Researcher: The target is a methionine ABC transporter ATP-binding protein from Streptomyces sp. WM6378, possibly just one domain: MLSPHSYVVHELLALLRSRERRAAQSPWDARARQARDDAAYTLCVLMGERTTAAAVESAERHLAHSRGVVLPNVALAPDRAV

The starting antibody Fv is: VH: EVQLVQSGPELKKPGASVKVSCKASGYTSSIKVMNWVRQAPGQGLEWMGWIRTSTGEPTYADDFKGRFVFSLDTSVSTAYLQISSLKAEDTAVYYCERAVHFDNWGQGTLVTVSS VL: DIQVTQSPSSLSASVGDRVTITCITSTDISFLLNWYQQKPGKVPKLLISGAKFLLPGVPSRFSGSGSGTDFTLTISSLQPEDVATYYCLQLLGKPWTFGQGTKVEIK

This is the structural model for those sequences.
């Protein structure tokens, strides 16, 4: 059973990764940069972290410790230590 | 379970200050962020910003930079909203809320600013 | 800032009616929209997280749908206890922005 928080964290992390790729592919596109920065901001608030790197690490740790969390993307195989 | 209990209603004159408290109980170590939300009488909800509980570092929405200050006292699991130089338009109910994907709201604190 | 347009601003329906409330955002916010219920004189209550995830304890007559810019809250069979104002919240772009609310009443 997937909790609302864990579901959103999982999907938001995937969204951030996607928007990071788009911004990197389109460095002149201010909308792509803003879209990345928006996703990063929300992940920071959700995880209580001040930097994107810390928020991503915290999100990955949360998902690794969550029982019943569906991890449909194997690229999310972060540290699974509890 | 997390519970948030806020301080009681305040009646203030313009130019005064007020400090609203939000005391957390239950599994408080799980609270990473405390949000503040404003609701003027008969109006909708406004997100004011948040404070990170691990460091006490606040972040404010643009309209709330200046007279509004978020702070913490971790020894008593309490978040604070302080409003200085009160104006009539600050009259509102102020809510504390744990992260937006948890249903943990304080009961609200009515601050009334009148001459 | 991301604009959130909630409609209708109010509605009146009979017990048992299907009620639909929409929020439209000025830019793509993916799935990052919450729905809240606020009964008169009460604190807001989170009903739906991430556009469509129904919170535990929320009646199954509530459902959410949409992504991108168009989002819908549906009450499949309106009950007397559903009289409230409903708000959406976009939580992708800074600042996070509530819709203006939809007041739901019984005829």
């Amino acid at each position: 059973m997937l909790s609302p928080h864990s579901y959103v964290v999982h999907e938001l992390l995937a969204l951030l990764r996607s928007r990071e790729r788009r911004a990197a592919q389109s460095p002149w596109d201010a909308r792509a940069r803003q879209a990345r920065d928006d996703a990063a901001y929300t992940l920071c608030v959700l995880m209580g972290e001040r930097t994107t790197a810390a928020a991503v690490e915290s999100a990955e740790r949360h998902l690794a410790h969550s029982r019943g969390v569906v991890l449909p993307n194997v690229a999310l195989a972060p540290d699974r230590a509890v | 379970e997390v519970q948030l209990v806020q301080s009681g209603p305040e009646l203030k004159k313009p130019g005064a200050s007020v400090k609203v408290s939000c005391k957390a109980s239950g599994y408080t170590s799980s609270i990473k962020v405390m949000n503040w939300v404003r609701q003027a009488p008969g109006q909708g909800l406004e997100w004011m910003g948040w404070i990170r509980t691990s460091t006490g570092e606040p972040t404010y929405a643009d309209d709330f930079k200046g007279r509004f200050v978020f702070s913490l006292d971790t020894s008593v699991s309490t978040a604070y909203l302080q409003i200085s130089s009160l104006k009539a338009e600050d009259t509102a109910v102020y809510y504390c809320e744990r992260a937006v994907h948890f249903d943990n709201w304080g009961q609200g604190t009515l601050v009334t600013v009148s001459s | 800032d991301i604009q959130v347009t909630q409609s209708p601003s109010s509605l009146s329906a009979s017990v048992g009616d299907r009620v639909t409330i929409t929020c439209i955002t000025s830019t793509d916010i993916s799935f990052l929209l919450n729905w809240y219920q606020q009964k008169p004189g009460k604190v807001p209550k989170l009903l739906i997280s991430g556009a469509k995830f129904l919170l535990p304890g929320v009646p199954s007559r509530f459902s959410g749908s949409g992504s991108g810019t168009d989002f819908t809250l549906t009450i499949s069979s309106l009950q007397p206890e559903d009289v409230a104002t409903y708000y959406c919240l976009q939580l992708l772009g800074k600042p996070w922005t509530f819709g203006q609310g939809t007041k739901v009443e019984i005829k």

Where does it sit?

Modeller: On the helical stretches P4 to R19 and D38 to M47, and the loop G48 to R50. Target residues go unprefixed; H: and L: mark the heavy and light chains, each numbered sequentially. Every structure and every gain, loss or tie is a computational estimate, not a measurement.

Researcher: The first candidate is H:V33I/L:L91F. H:V33 rests on V45, and L:L91 makes a backbone hydrogen bond with T42. Is predicted binding better, or not?

Modeller: Better, yes, so this becomes the template, our best design so far. Both contacts persist, and L:F91 also reaches V8. Larger nonpolar side chains probably fill the interface more fully, though either replacement could be responsible.

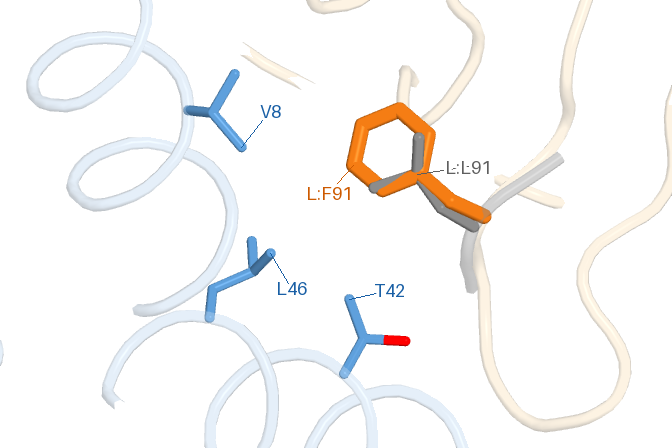
L:L91F beside V8, T42 and L46, with old side chains gray, new ones orange and target residues blue. Dashes in these pictures mark polar contacts in a single prediction; a bond that most other predictions lack is treated as absent in the text.

Researcher: In the template, L:D28 and L:G50 make backbone hydrogen bonds with R19 and Y7 respectively, and L:F91 meets V8 and T42. What is expected of L:D28N/L:G50L/L:F91I?

Modeller: Likely weaker binding. L:L50 lies against Y7 and V8, but L:N28 only grazes R19 and L:I91 loses V8. The added packing apparently cannot repay those losses.

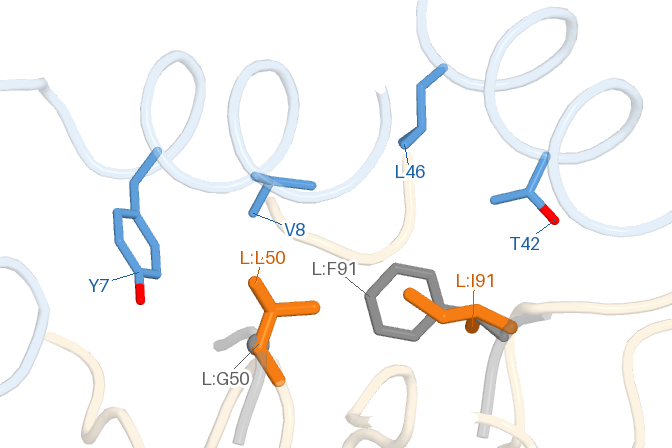
L:F91I and L:G50L with Y7, V8, T42 and L46.

Researcher: Take H:H101L/L:F31N/L:F53I. H:H101 touches P4, V8 and L46 and hydrogen-bonds to H5; L:F31 covers V8, E11 and L12; L:F53 covers S3, P4 and Y7. How does modelled binding strength respond?

Modeller: It increases, and this is the new template. H:L101 keeps H5, V8 and L46, L:I53 keeps P4 and Y7, and L:N31 hydrogen-bonds to Y7 and E11. Plausibly leucine suits the greasy patch, while an amide serves those polar groups better than a phenyl ring.

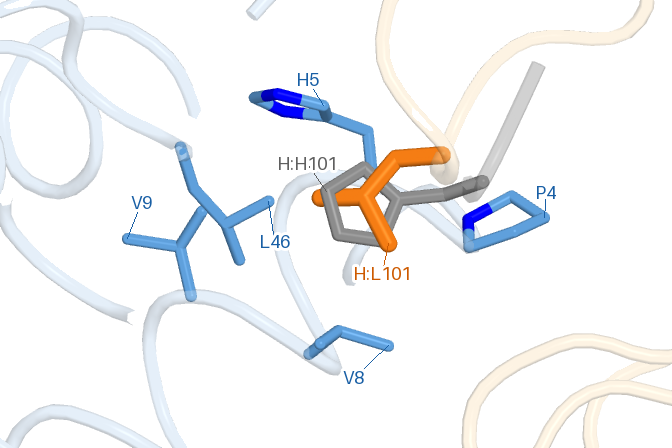
H:H101L with P4, H5, V8, V9 and L46.

Researcher: H:R52 hydrogen-bonds to the E49 backbone but lies against the like-charged R50, and L:G93 skims D38. Does H:R52N/L:G93R leave predicted binding unchanged?

Modeller: Yes, essentially, so the template stays. H:N52 lets go of the target and L:R93 forms a salt bridge with D38, while L:F91 loses its T42 bond. Gains and losses may cancel.

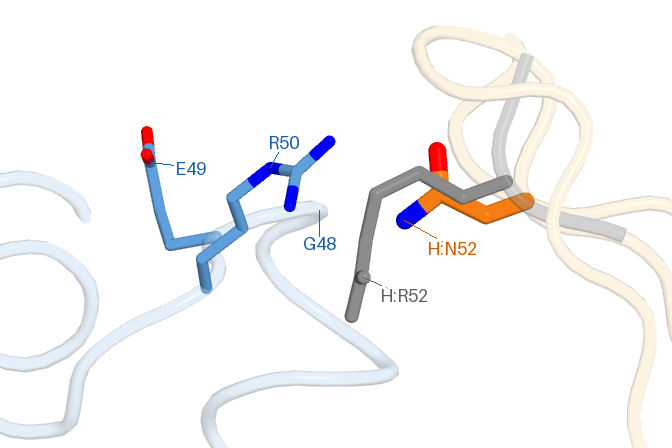
H:R52N near G48, E49 and R50.

Researcher: Now H:R98L/L:N31G/L:S49R. H:R98 has no stable contact, L:N31 bonds to Y7 and E11, and framework residue L:S49 brushes P4 and V8. Is binding expected to improve?

Modeller: No, it's worse. L:R49 packs against P4, H5 and V8 and hydrogen-bonds to H5, but the antibody shifts and H:F102 leaves H5. Glycine cannot supply the asparagine's hydrogen bonds, a likely cost.

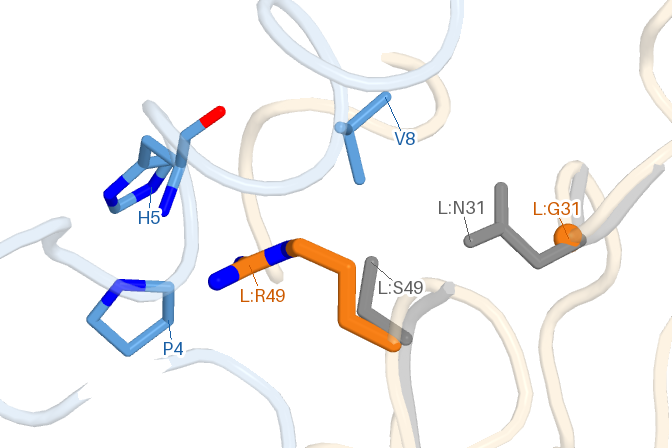
L:S49R and L:N31G with P4, H5 and V8, the old binder overlaid on the new pose.

Researcher: L:D28 holds R19, L:L32 leans on L12, and L:G93 is just within reach of D38. Give the forecast for L:D28G/L:L32S/L:G93Y.

Modeller: Binding is likely much impaired. L:Y93 meets D38 and hydrogen-bonds to R19, but L:G28 and L:S32 lose the target, and the bond from L:F91 to T42 goes. Shrinking the leucine probably leaves L12 poorly covered.

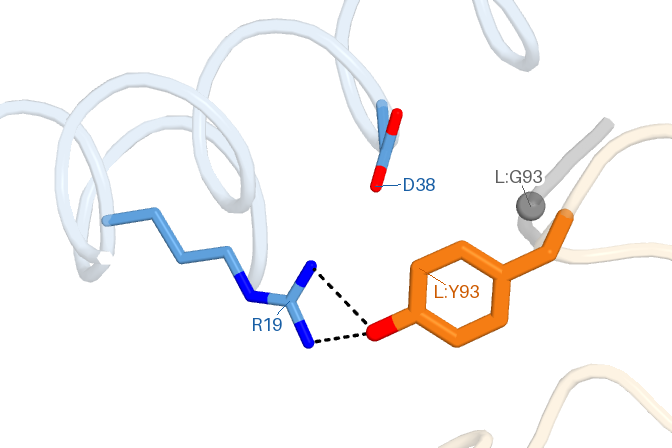
L:G93Y with R19 and D38.

Researcher: What does L:D28N/L:G50L/L:G93Y do to computed binding? L:D28 bonds to R19, while the glycines lie lightly on the target, L:G50 at Y7 and V8, L:G93 at D38.

Modeller: It decreases sharply. L:L50 presses on Y7, V8 and E11, and L:Y93 on D38, but the pose moves, L:N31 loses its Y7 bond and L:N28 hardly reaches R19. Bulk replacing the glycines may push the antibody out of position.

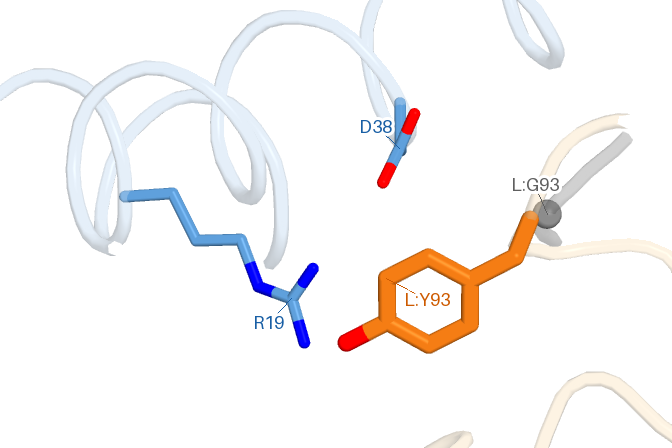
L:G93Y shown against R19 and D38.

Researcher: H:R52 sits at E49 and R50, and L:L32 on L12. Does the prediction hold steady with H:R52K/L:L32D?

Modeller: No, it falls steeply, and no reliable complex emerges. With no new contacts to inspect, I can only suspect the cost of putting a carboxylate against nonpolar L12.

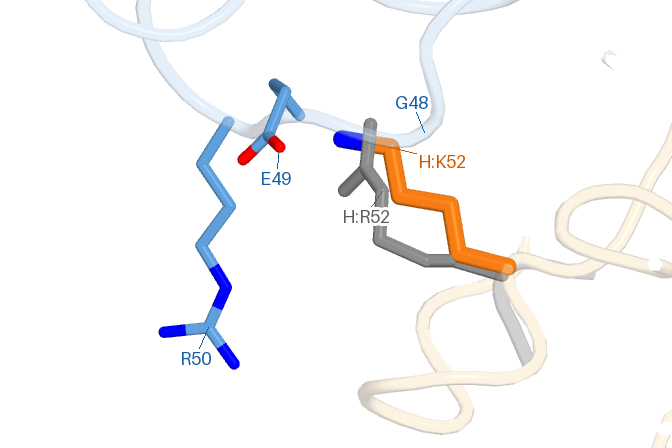
H:R52K overlaid on the earlier pose, with G48, E49 and R50.

Researcher: Next is H:I33Y/L:G93A/L:K94R, where the old residues touch V45, D38 (faintly) and Y41, respectively. Better in the model, or not?

Modeller: Not; it's worse. H:Y33 keeps V45, L:A93 packs against D38 and L:R94 adds a hydrogen bond to Y41. Yet the pose shifts, breaking bonds to E49 and T42, perhaps because the larger side chains fit poorly together.

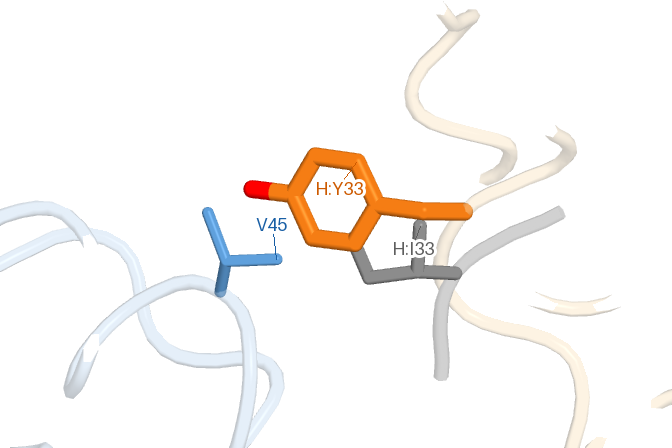
H:I33Y beside V45.

Researcher: H:F102 lies on H5 and L:L32 on L12; L:L92 covers L15, D38 and A39, with a backbone bond to T42. What is the expected outcome of H:F102N/L:L32R/L:L92R?

Modeller: Likely far below the template, with no dependable placement on the target. Two leucines at largely nonpolar surfaces become charged, and the arginines may also be repelled by R19.

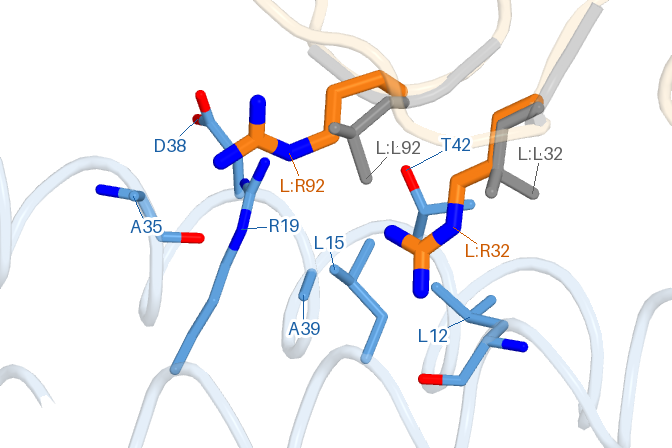
L:L92R and L:L32R overlaid on the earlier pose, with L12, L15, R19, A35, D38, A39 and T42.

Researcher: Consider H:W50R/L:D28I/L:S30R, whose old residues contact V45, R19 and L15, respectively. What is the predicted effect on binding strength?

Modeller: A large decrease, and the docking is again uncertain. V45 would lose its aromatic cover, and R19 would trade an acidic neighbour for a basic one; either could be costly.

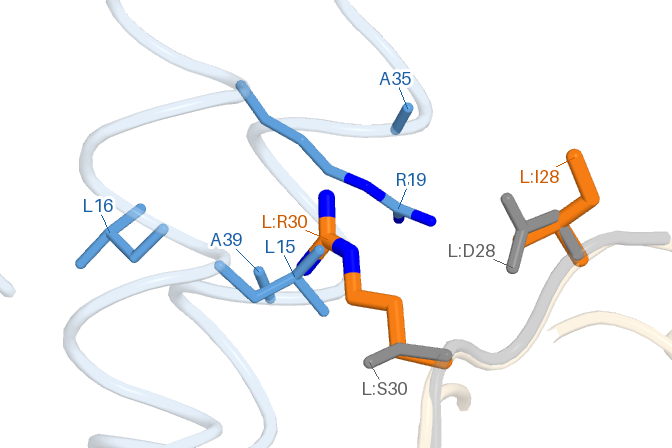
L:S30R and L:D28I overlaid on the earlier pose, with L15, L16, R19, A35 and A39.

Researcher: H:F102 rests on H5, and L:F91 meets V8 and T42. Is modelled binding the same after H:F102L/L:F91L?

Modeller: No, it goes down. H:L102 still touches H5 and L:L91 keeps the backbone bond, but V8 is lost, as with isoleucine. That suggests the ring at L:91 provides useful reach.

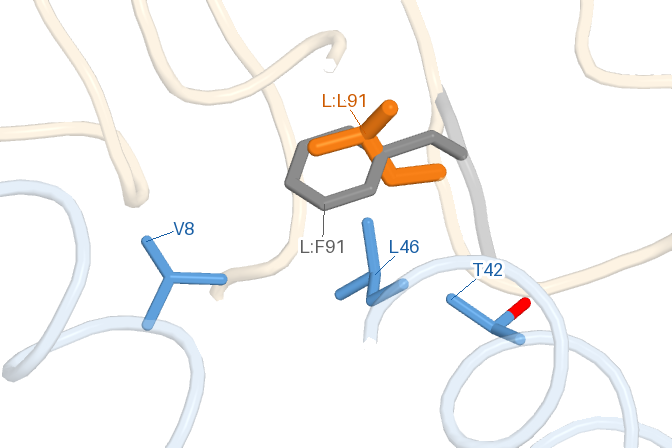
L:F91L with V8, T42 and L46.

Researcher: H:S30 has no lasting contact, H:I33 touches V45, and H:F102 touches H5. Is H:S30V/H:I33V/H:F102R predicted to bind better?

Modeller: Not better; about the same, so we keep the template. H:V30 stays clear, H:V33 and H:R102 preserve the old contacts, and H:K32 picks up M47. Both contacting positions seem to allow some variety.

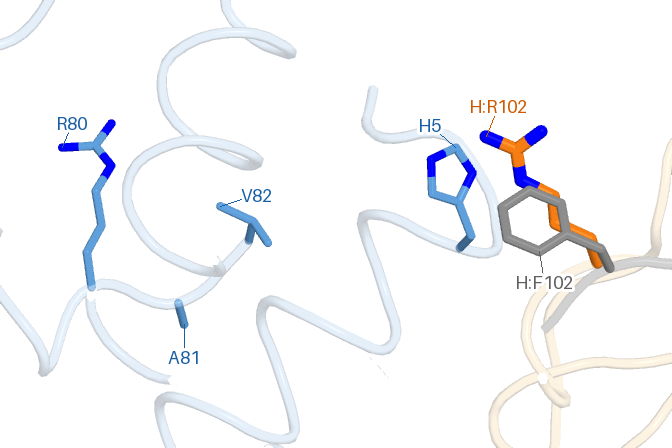
H:F102R with H5, R80, A81 and V82.

Researcher: L:S30 sits against L15, while L:W96 hydrogen-bonds to T42 and covers V45 and L46. How should L:S30G/L:W96F compare?

Modeller: Binding is likely improved, and this becomes the template. Both new residues make only glancing contact, so their own packing doesn't explain it. L:D28 gains a salt bridge with R19, however, possibly because glycine lets their loop adjust.

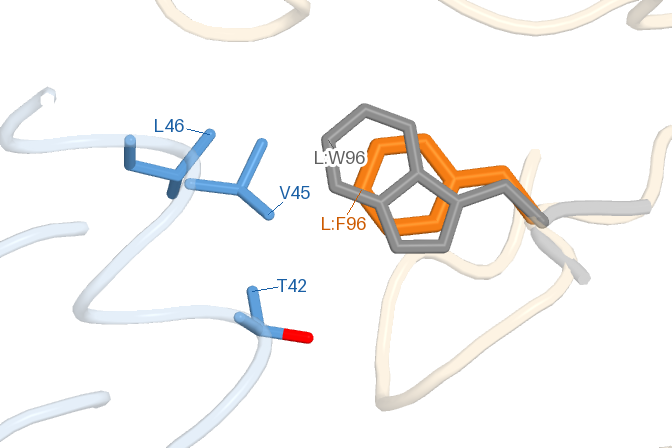
L:W96F with T42, V45 and L46.

Researcher: L:S49 brushes P4 and V8, and L:K94 lies along Y41. What impact does L:S49G/L:K94Y have on expected binding?

Modeller: It decreases. L:G49 loses touch, L:Y94 stays on Y41, and L:F96 settles against V45. These small contact changes offer no clear explanation.

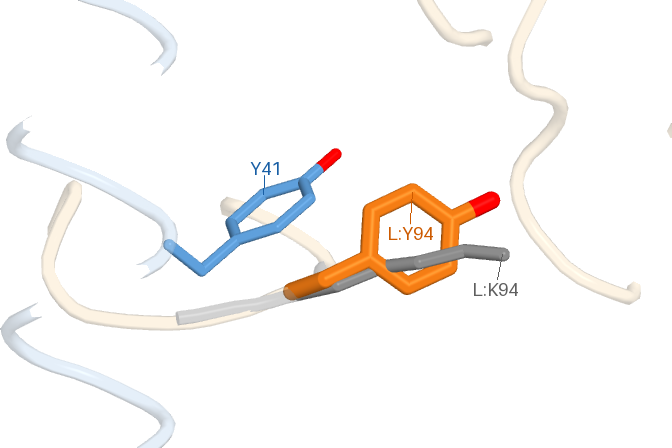
L:K94Y beside Y41, the old binder overlaid on the new pose.

Researcher: H:V100 grazes L46, H:F102 meets H5, and L:L55 meets P4. Does H:V100P/H:F102Y/L:L55E leave computed binding where it is?

Modeller: No, it goes up, and the template takes all three. H:P100 packs against L46, H:Y102 and L:E55 keep the old partners, H:L101 reaches V9, and L:S49 closes on P4. Proline may hold CDR-H3 in a snugger shape, though its share isn't isolated.

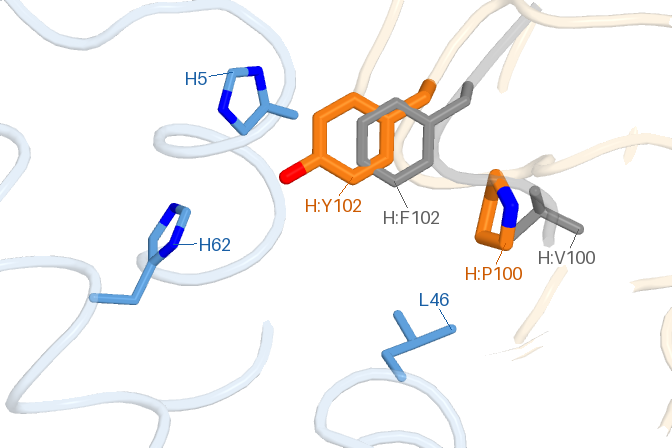
H:F102Y and H:V100P with target residues H5, L46 and H62.

Researcher: L:I29 skims L15 and R19, L:N31 bonds to Y7 and E11, and L:F91 meets V8 and T42. Does L:I29V/L:N31F/L:F91P improve predicted binding?

Modeller: No, it's much worse. L:V29 remains marginal, L:F31 cannot make the side-chain hydrogen bonds, L:P91 loses V8, and the R19 salt bridge disappears. Losing polar pairing and packing together probably explains the drop.

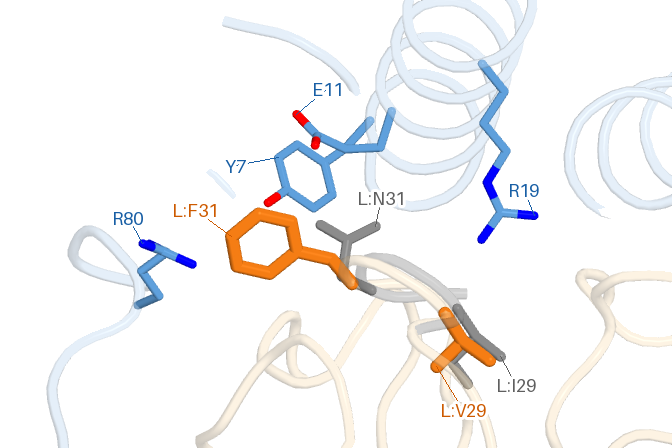
L:N31F and L:I29V with Y7, E11, R19 and R80, the old binder overlaid on the new pose.

Researcher: H:I33 rests on V45, L:L54 brushes P4, and L:G93 now makes a backbone bond with T42. What is the outlook for H:I33E/L:L54V/L:G93Y?

Modeller: Likely far weaker binding, with no trustworthy pose. Glutamate would put a charge against nonpolar V45, and tyrosine at L:93, present in other steep declines, may crowd that loop.

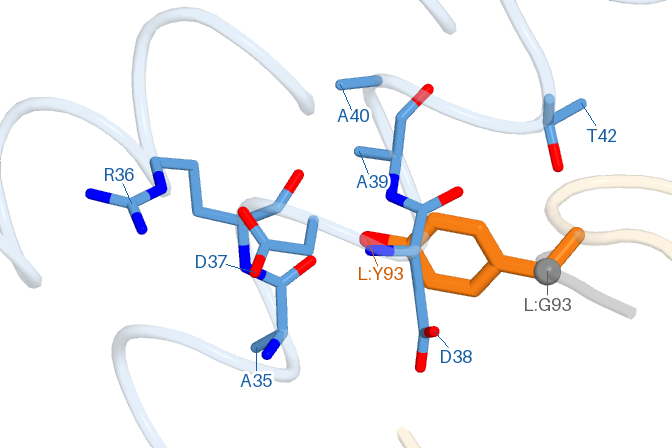
L:G93Y overlaid on the earlier pose, with A35 through A40 and T42.

Researcher: Which design is best overall?

Modeller: The template carrying H:V33I/H:V100P/H:H101L/H:F102Y and L:S30G/L:F31N/L:F53I/L:L55E/L:L91F/L:W96F. It has a confidently modelled interface and is predicted to bind far better than the start: VH: EVQLVQSGPELKKPGASVKVSCKASGYTSSIKIMNWVRQAPGQGLEWMGWIRTSTGEPTYADDFKGRFVFSLDTSVSTAYLQISSLKAEDTAVYYCERAPLYDNWGQGTLVTVSS VL: DIQVTQSPSSLSASVGDRVTITCITSTDIGNLLNWYQQKPGKVPKLLISGAKILEPGVPSRFSGSGSGTDFTLTISSLQPEDVATYYCLQFLGKPFTFGQGTKVEIK

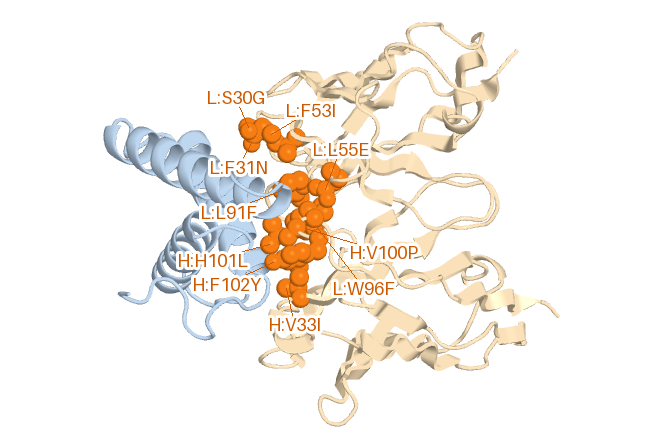
The final complex, target pale blue and binder pale orange, with side chains that differ from the start as orange spheres.

Researcher: What does this target want from a binder?

Modeller: The predictions favor nonpolar cover across both helical stretches: H:P100 and H:L101 at L46, the latter also on V8 and V9, L:F91 reaching V8, L:L32 on L12 and L15, L:L92 on A39, H:I33 and H:W50 on V45, and L:I53 on P4 and Y7. Around that, they favor matched polar partners: the L:N31 amide for Y7 and E11, the L:D28 carboxylate for R19, and backbone bonds from L:F91 and L:G93 to T42. H:102, against H5, seems more permissive, with tyrosine in the best design.

They disfavor charge at L:32, L:92, H:33 and H:50, losing the ring at L:91, leucine at L:50 and tyrosine at L:93. Every candidate combines replacements, so these preferences are inferences, firmest where a pattern repeats.